Antibody design against an archaeal Trm112 family protein

The target is a Trm112 family protein from a Nitrosopumilales archaeon, and the binder is an antibody Fv. Every structure and binding effect described here is computed, and none is measured.

Target sequence: MRRSMLDILACPIDKYYPLELIEIDTAEDKIIKENVIKEGILFCSQCSRFYPIIEEIPVMLPDELRDKEKDIQFLQKWQEKIPSKIIKNGNPWHL

Starting binder: VH: EVHLQQSGPELVKPGASVKMSCKTSGYTSTTYRIHWMKQSHGKSLEWIGGILSNIGDTTYNQKFKVRATLTVGRSSSTAYMDLRSLTSEDSAVYYCVRILNIKGGLKVVWGAGTTVTVSS VL: DIVLTQSPGSLTVSLGQRATISCRASESLLISSTNYLHWYQQKPGQSPKLLIYRASKLAFGIPARFNGSGSGTDFALTINPVEADDVATYFCQQNLLLKWTFGGGTKLEIK

Here is the predicted structure of the unmutated complex.
């Protein structure tokens, strides 16, 4: 995900804007001269929902389309970099 | 080549407090969690808590939450643990630990430990 | 809390023999296809050293004679063949939840 995408992304559940970006793995794209978020989290401060960014693609889905096991696995994988407001108290689920 | 340098040994009296440090050196990531462990002589390890390096976000083992305080000095890349109201049961080696997700696996970096001796 | 129970508490083997240490968790450590159980070696006066991560994966620089197995609640560390340098205490550890827990340890000795 390009960082500039934050300017247009809102929470798919409550429409809150702007979302908070948690950067986990970032690389510079030398062609566009912009940092690209390879792994990260978009977090809604209003409803406390988190949305993983996986292989540059944000998972901006409603709860019923989310994969709980994949989301928990993502939190486990990156627990050393993710704030406790997400790890312990994030929605729709947490560790 | 990440290294964790812990502060030297502490000899204290019952009821006192101790503050120990854990400095990260070598390659530095912007965000990582420092974990703290207690190991009494000849015993297993107990997890005390963890702290996120950038914002000081903390998680505690409930057993230690009343007496332990984790903090960070972001500019110095140093994590601290303040342990209060010490008894002889707190005599132990205290480790700081960091987990790295690297290409090809997982790496765990341990400090050398800080020995705390509580003498009556 | 997730309790990890190791057995045996101590183990004596001959050089070149096989050593097996078990770790049982009070709750499943499996999420999707990943087990969040790890094995450490600790020699006297030293910090623990990671041997096996995620039940079965060798840590960097660890010889292939160390092998991790098991899933869910039942795990084993196998050392085959046992060498003199393996005299140490071995711990299993879980990080499925934010709170880490460790097994009680197994002391390996050579007769």

The site lies near the target's C-terminus, where a loop from Q79 to P83 runs between helical stretches bearing Q76 and K77 on one side and S84, I87 and K88 on the other. Binder residues carry H: for the heavy chain or L: for the light, numbered sequentially along each chain, not by an antibody scheme. Residues without a prefix belong to the target. Each candidate is built on the best design so far, the reference, and compared with it.

1. Predicted affinity after L:L30->K, L:L97->F and L:W100->F stands above that of the starting design. In CDR-L3, the leucine at L:97 only grazes Q76, Q79 and L95, whereas phenylalanine settles against L95, plausibly a better hydrophobic fit. L:F100 brushes E80, and the L:N95 backbone gains a hydrogen bond to Q76. Neither residue at L:30, in CDR-L1, makes steady contact. No single swap can take the credit, and all three enter the reference.

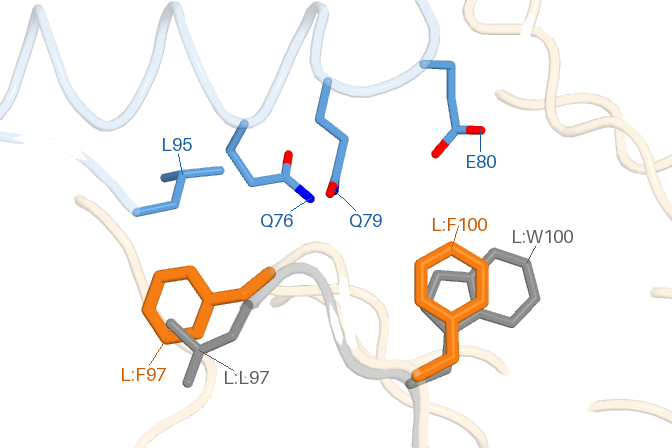
L:L97->F and L:W100->F near Q76, Q79, E80 and L95, with old side chains gray, new ones orange and target residues blue. Each close-up shows one of several predicted models, with close polar atoms joined by dashes; the text follows the consensus of the predictions, so the two can differ.

2. Provided L:L98->H is present, the binder's modelled hold on the target loosens sharply. This CDR-L3 leucine rests against I87 while its backbone hydrogen-bonds to Q79. With histidine, no reliable bound arrangement emerges. A polar ring may be a poor partner for the hydrocarbon side chain of I87. Leucine stays.

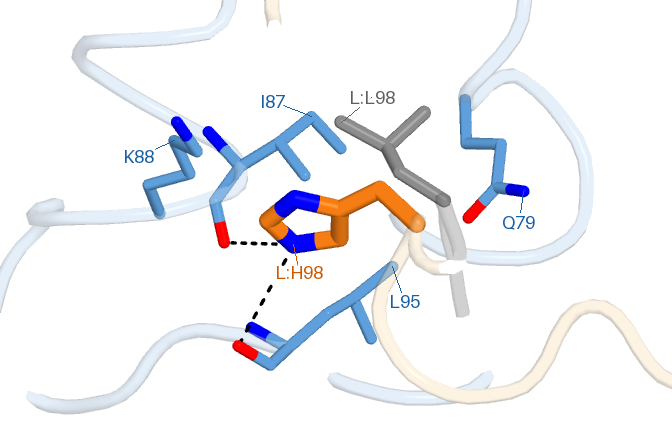
L:L98->H with Q79, I87, K88 and L95.

3. Together, H:R33->H, H:D57->I and L:Y36->N greatly weaken predicted binding. In the reference, H:R33 of CDR-H1 lies against E80 and hydrogen-bonds to the backbone of Q79, E80 and I82. H:D57 of CDR-H2 bonds to both the side chain and backbone of S84, and L:Y36 of CDR-L1 leans on Q76. The candidate cannot be placed with confidence and is dropped. Each swap alters a contacting side chain, so the blame cannot be divided.

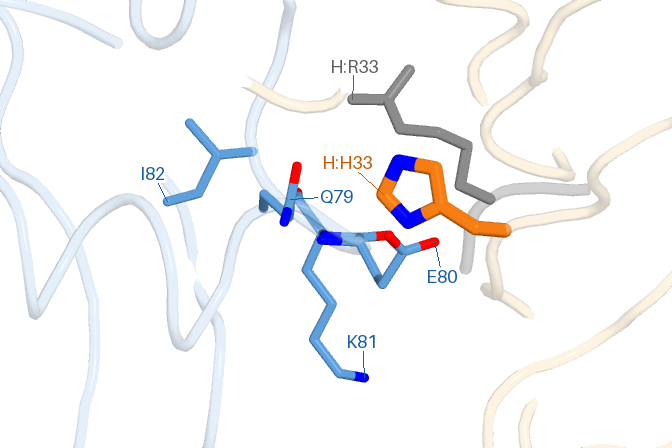
H:R33->H laid onto the reference pose, with Q79, E80, K81 and I82.

4. Taken on its own, H:G105->K appears binding-neutral in the prediction. Neither glycine nor lysine at this CDR-H3 position touches the target steadily, so the added charge presumably finds no partner there. The reference is unchanged.

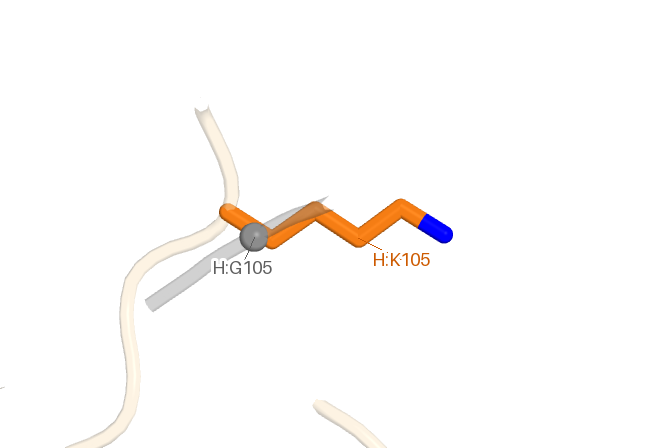
H:G105->K, with no target residue close enough to draw.

5. Swapped into the reference, L:K99->L does not appreciably alter computed binding. The position adjoins L:L98 in CDR-L3, but neither the charged side chain nor the hydrophobic one has a lasting target contact. The swap is not adopted here.

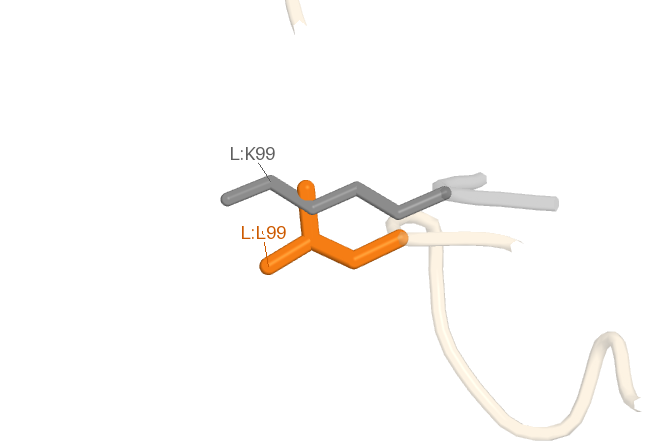
L:K99->L, with no target residue close enough to draw.

6. The H:T59->K candidate's predicted affinity sinks far below the reference. The CDR-H2 threonine makes only glancing contact with S84 and K88, yet lysine leaves the binder without a dependable pose. A long, positive side chain could crowd this spot or repel K88, so even a light contact may restrict what fits. Threonine is retained.

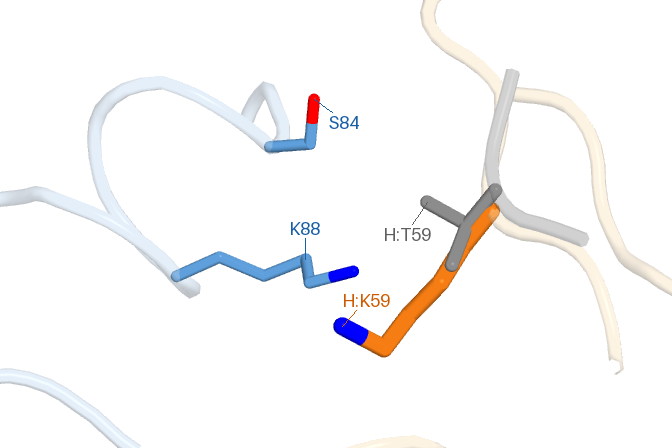
H:T59->K laid onto the reference pose, with S84 and K88.

7. Modelled affinity after H:T58->S stands about level with that of the reference. Serine keeps the hydroxyl of this CDR-H2 threonine and sheds a methyl group. A faint touch on S84 disappears, apparently at little cost, and the reference stays.

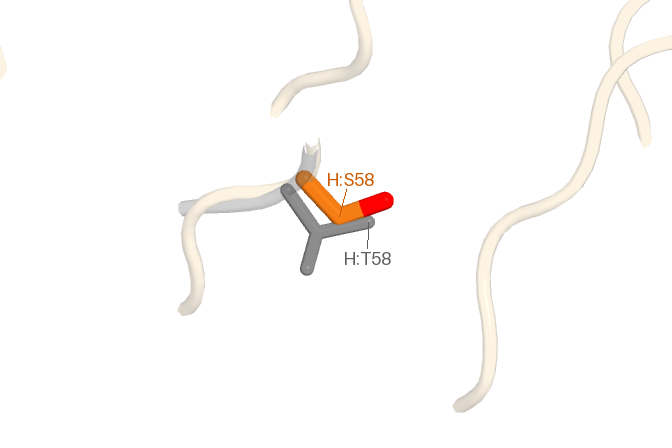
H:T58->S, with no target residue close enough to draw.

8. With H:S29->G present, the binder's grip is expected to hold. Glycine gives up the CDR-H1 serine's hydrogen bond to K81, and the H:T31 backbone loses its bond to the same lysine. H:Y27 gains one, however, suggesting that the flexible K81 can trade partners. The swap is not kept.

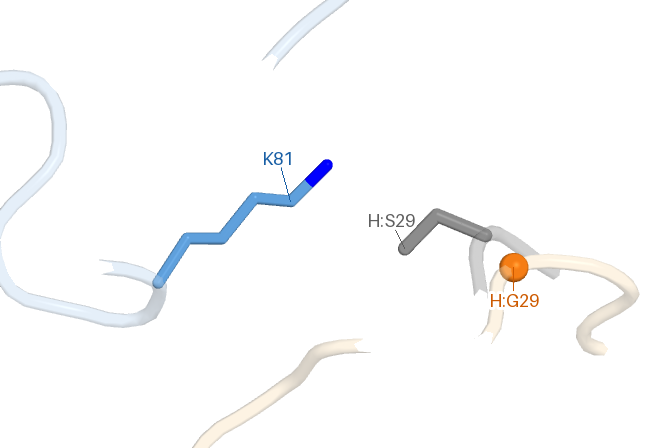
H:S29->G with K81.

9. The combination of H:D57->E, H:I99->T and H:G105->K severely weakens predicted binding, and no trustworthy pose remains. Glutamate keeps the charge at H:57 but lengthens the side chain that bonds to S84. Threonine shrinks H:I99, the CDR-H3 residue lying against E80, and makes it more polar. Since H:G105->K was neutral alone, suspicion falls on either or both of the others. All three are discarded.

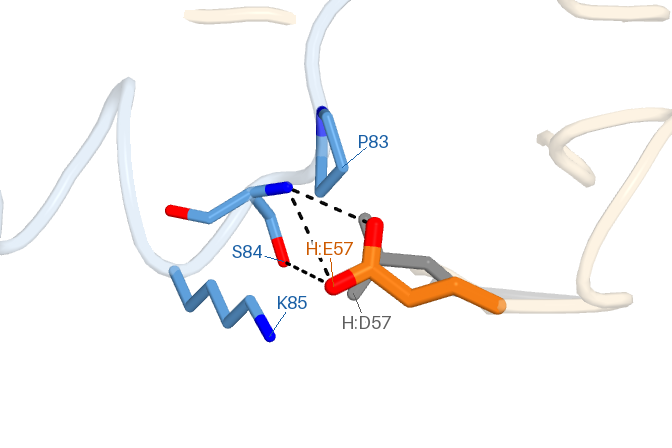
H:D57->E with P83, S84 and K85.

10. Taken on its own, H:S53->P appears to favor binding in the model. Neither residue at this CDR-H2 position contacts the target steadily, but the surroundings adjust. H:D57 now also presses against P83, and H:Y32 meets K81, while H:S29 and H:T31 let go of that lysine. Proline restricts the backbone and may steady the loop in a useful shape. This candidate becomes the reference.

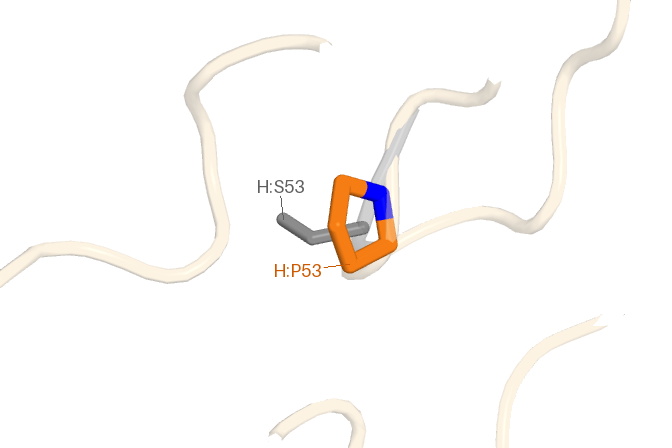
H:S53->P, with no target residue close enough to draw.

11. Swapped into the new reference, H:D57->Y badly impairs computed binding. Aspartate fits against P83 and S84 and hydrogen-bonds to the latter, whereas tyrosine makes no stable contact. The binder shifts, H:R33 loses its bond to the Q79 backbone, and both H:R33 and H:H35 lose their close fit with E80. A bulky ring probably cannot replace a compact hydrogen-bond acceptor here, and aspartate stays.

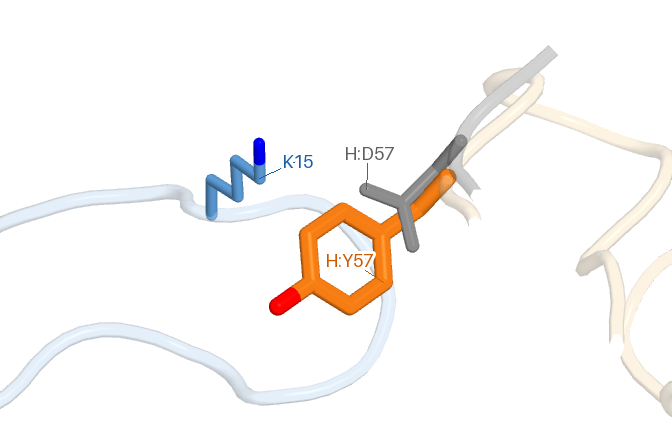
H:D57->Y with the old binder laid onto the new pose, showing target residue K15.

12. The L:L98->Q candidate's predicted affinity falls well below the reference. Glutamine still reaches I87, but leucine's packing and backbone hydrogen bond with Q79 are gone, as is a bond from L:Y36 to Q76. As with histidine, a polar group seems ill suited to the surface beside I87. The swap is rejected.

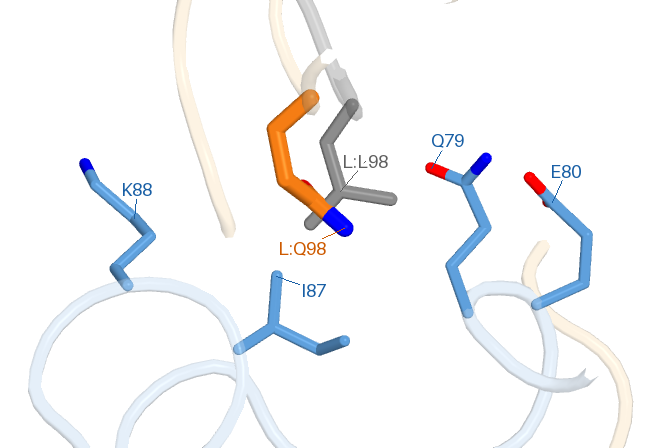
L:L98->Q with Q79, E80, I87 and K88.

13. Computed affinity after H:R33->I stands far below that of the reference, with no credible pose. Isoleucine lacks arginine's reach, its hydrogen-bond donors for the backbone of Q79 and I82, and its positive charge beside E80. Unlike candidate 3, this one isolates the position, showing that replacing the arginine can be enough to upset the modelled complex. Arginine remains.

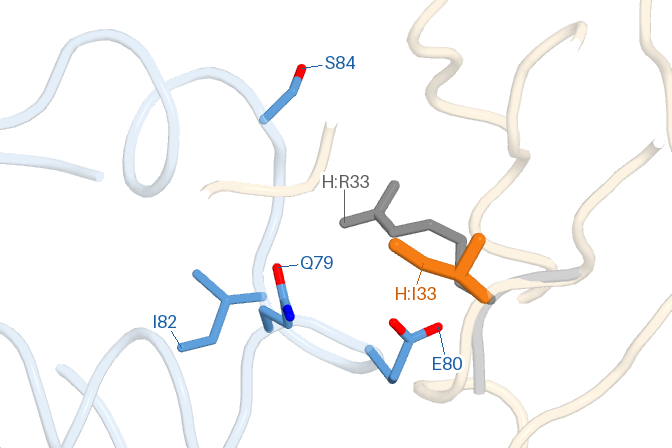
H:R33->I laid onto the reference pose, with Q79, E80, I82 and S84.

14. Provided L:L98->F is present, the binder's hold is predicted to stay about the same. Phenylalanine lies against I87 and K88. It forfeits the same Q79 contacts and L:Y36 bond to Q76 as glutamine does, so those losses alone cannot explain candidate 12. Nonpolar character is the likelier distinction. With no clear gain, leucine stays.

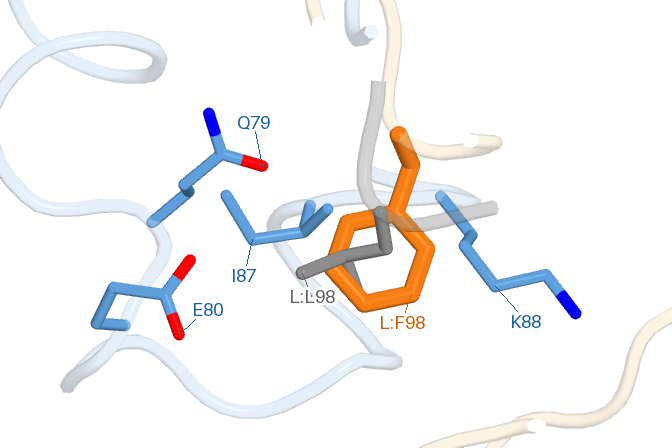
L:L98->F with Q79, E80, I87 and K88.

15. L:L98->D greatly weakens modelled binding. Aspartate only skims Q79, I87 and K88, losing leucine's snug fit and backbone hydrogen bond. The nearby positive charge of K88 apparently does not repay placing a short, charged group on a hydrophobic patch. The reference is unchanged.

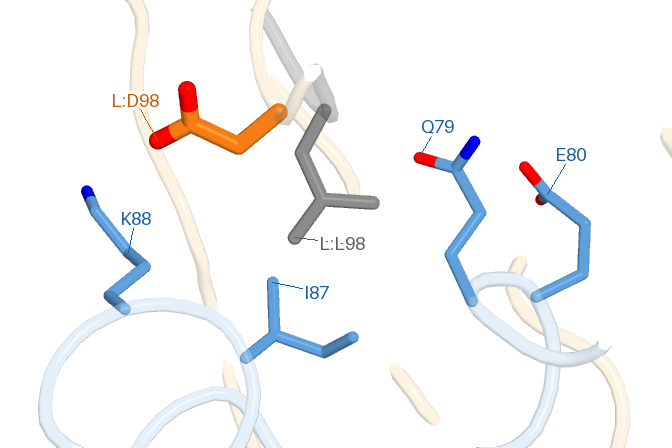
L:L98->D with Q79, E80, I87 and K88.

16. Taken on its own, L:K99->L appears to favor predicted binding to the target. Neither side chain makes steady contact, and neighboring L:L98 even loses its contact with I87, so the contacts do not explain the gain. The same swap was neutral in candidate 5, before H:S53->P, which may reflect either context or variability in the prediction. It is carried forward.

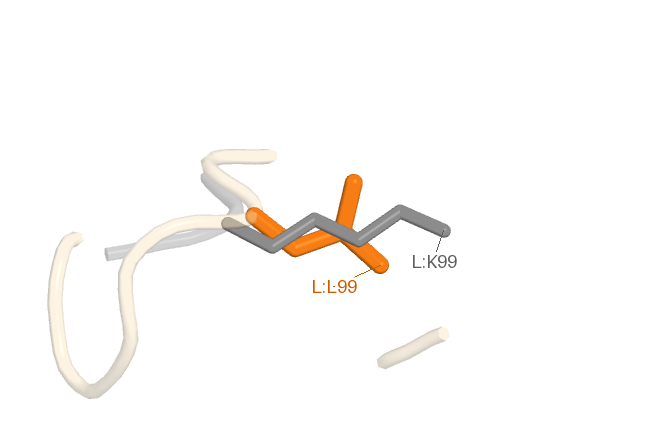
L:K99->L, with no target residue close enough to draw.

Candidate 16 is the best design overall, carrying H:S53->P, L:L30->K, L:L97->F, L:K99->L and L:W100->F. It is predicted to bind far better than the start, though its modelled interface is only moderately confident.

Final binder: VH: EVHLQQSGPELVKPGASVKMSCKTSGYTSTTYRIHWMKQSHGKSLEWIGGILPNIGDTTYNQKFKVRATLTVGRSSSTAYMDLRSLTSEDSAVYYCVRILNIKGGLKVVWGAGTTVTVSS VL: DIVLTQSPGSLTVSLGQRATISCRASESLKISSTNYLHWYQQKPGQSPKLLIYRASKLAFGIPARFNGSGSGTDFALTINPVEADDVATYFCQQNLFLLFTFGGGTKLEIK

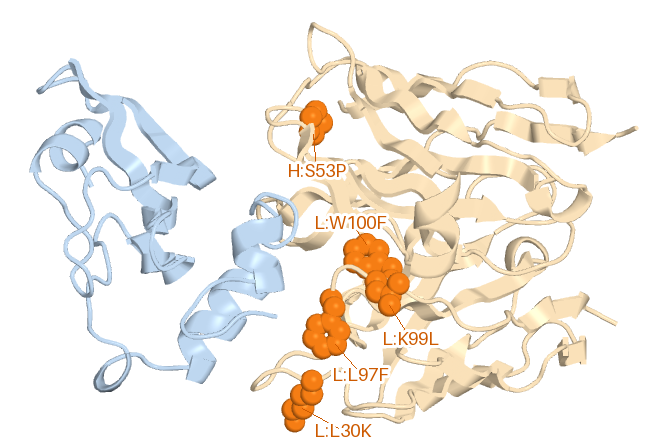
The final complex, with the target pale blue, the binder pale orange and side chains that differ from the start as orange spheres.

The predictions favor a polar grip on the target's Q79 to S84 segment. That means a long, positive hydrogen-bond donor at H:33 for the exposed backbone, as arginine provides, and a compact acceptor at H:57 for S84, as aspartate does. H:H35 and H:I99 flank E80, and H:L52 and H:I55 cover P83, although none of these four was changed alone. K81 seems to accept varied partners.

On the light chain, the predictions favor a sizable nonpolar residue, leucine or phenylalanine, at L:98 near Q79 and I87. Phenylalanine at L:97 against L95 belongs to a favorable combination, while L:I31, L:S32 and L:Y36 line the helix from E69 to Q76. Away from direct contact, proline at H:53 is favored, as is leucine at L:99 alongside it. The swaps to avoid, by these predictions, are polar or charged residues at L:98, lysine at H:59 beside K88, a bulky ring at H:57 and a short hydrophobic side chain at H:33.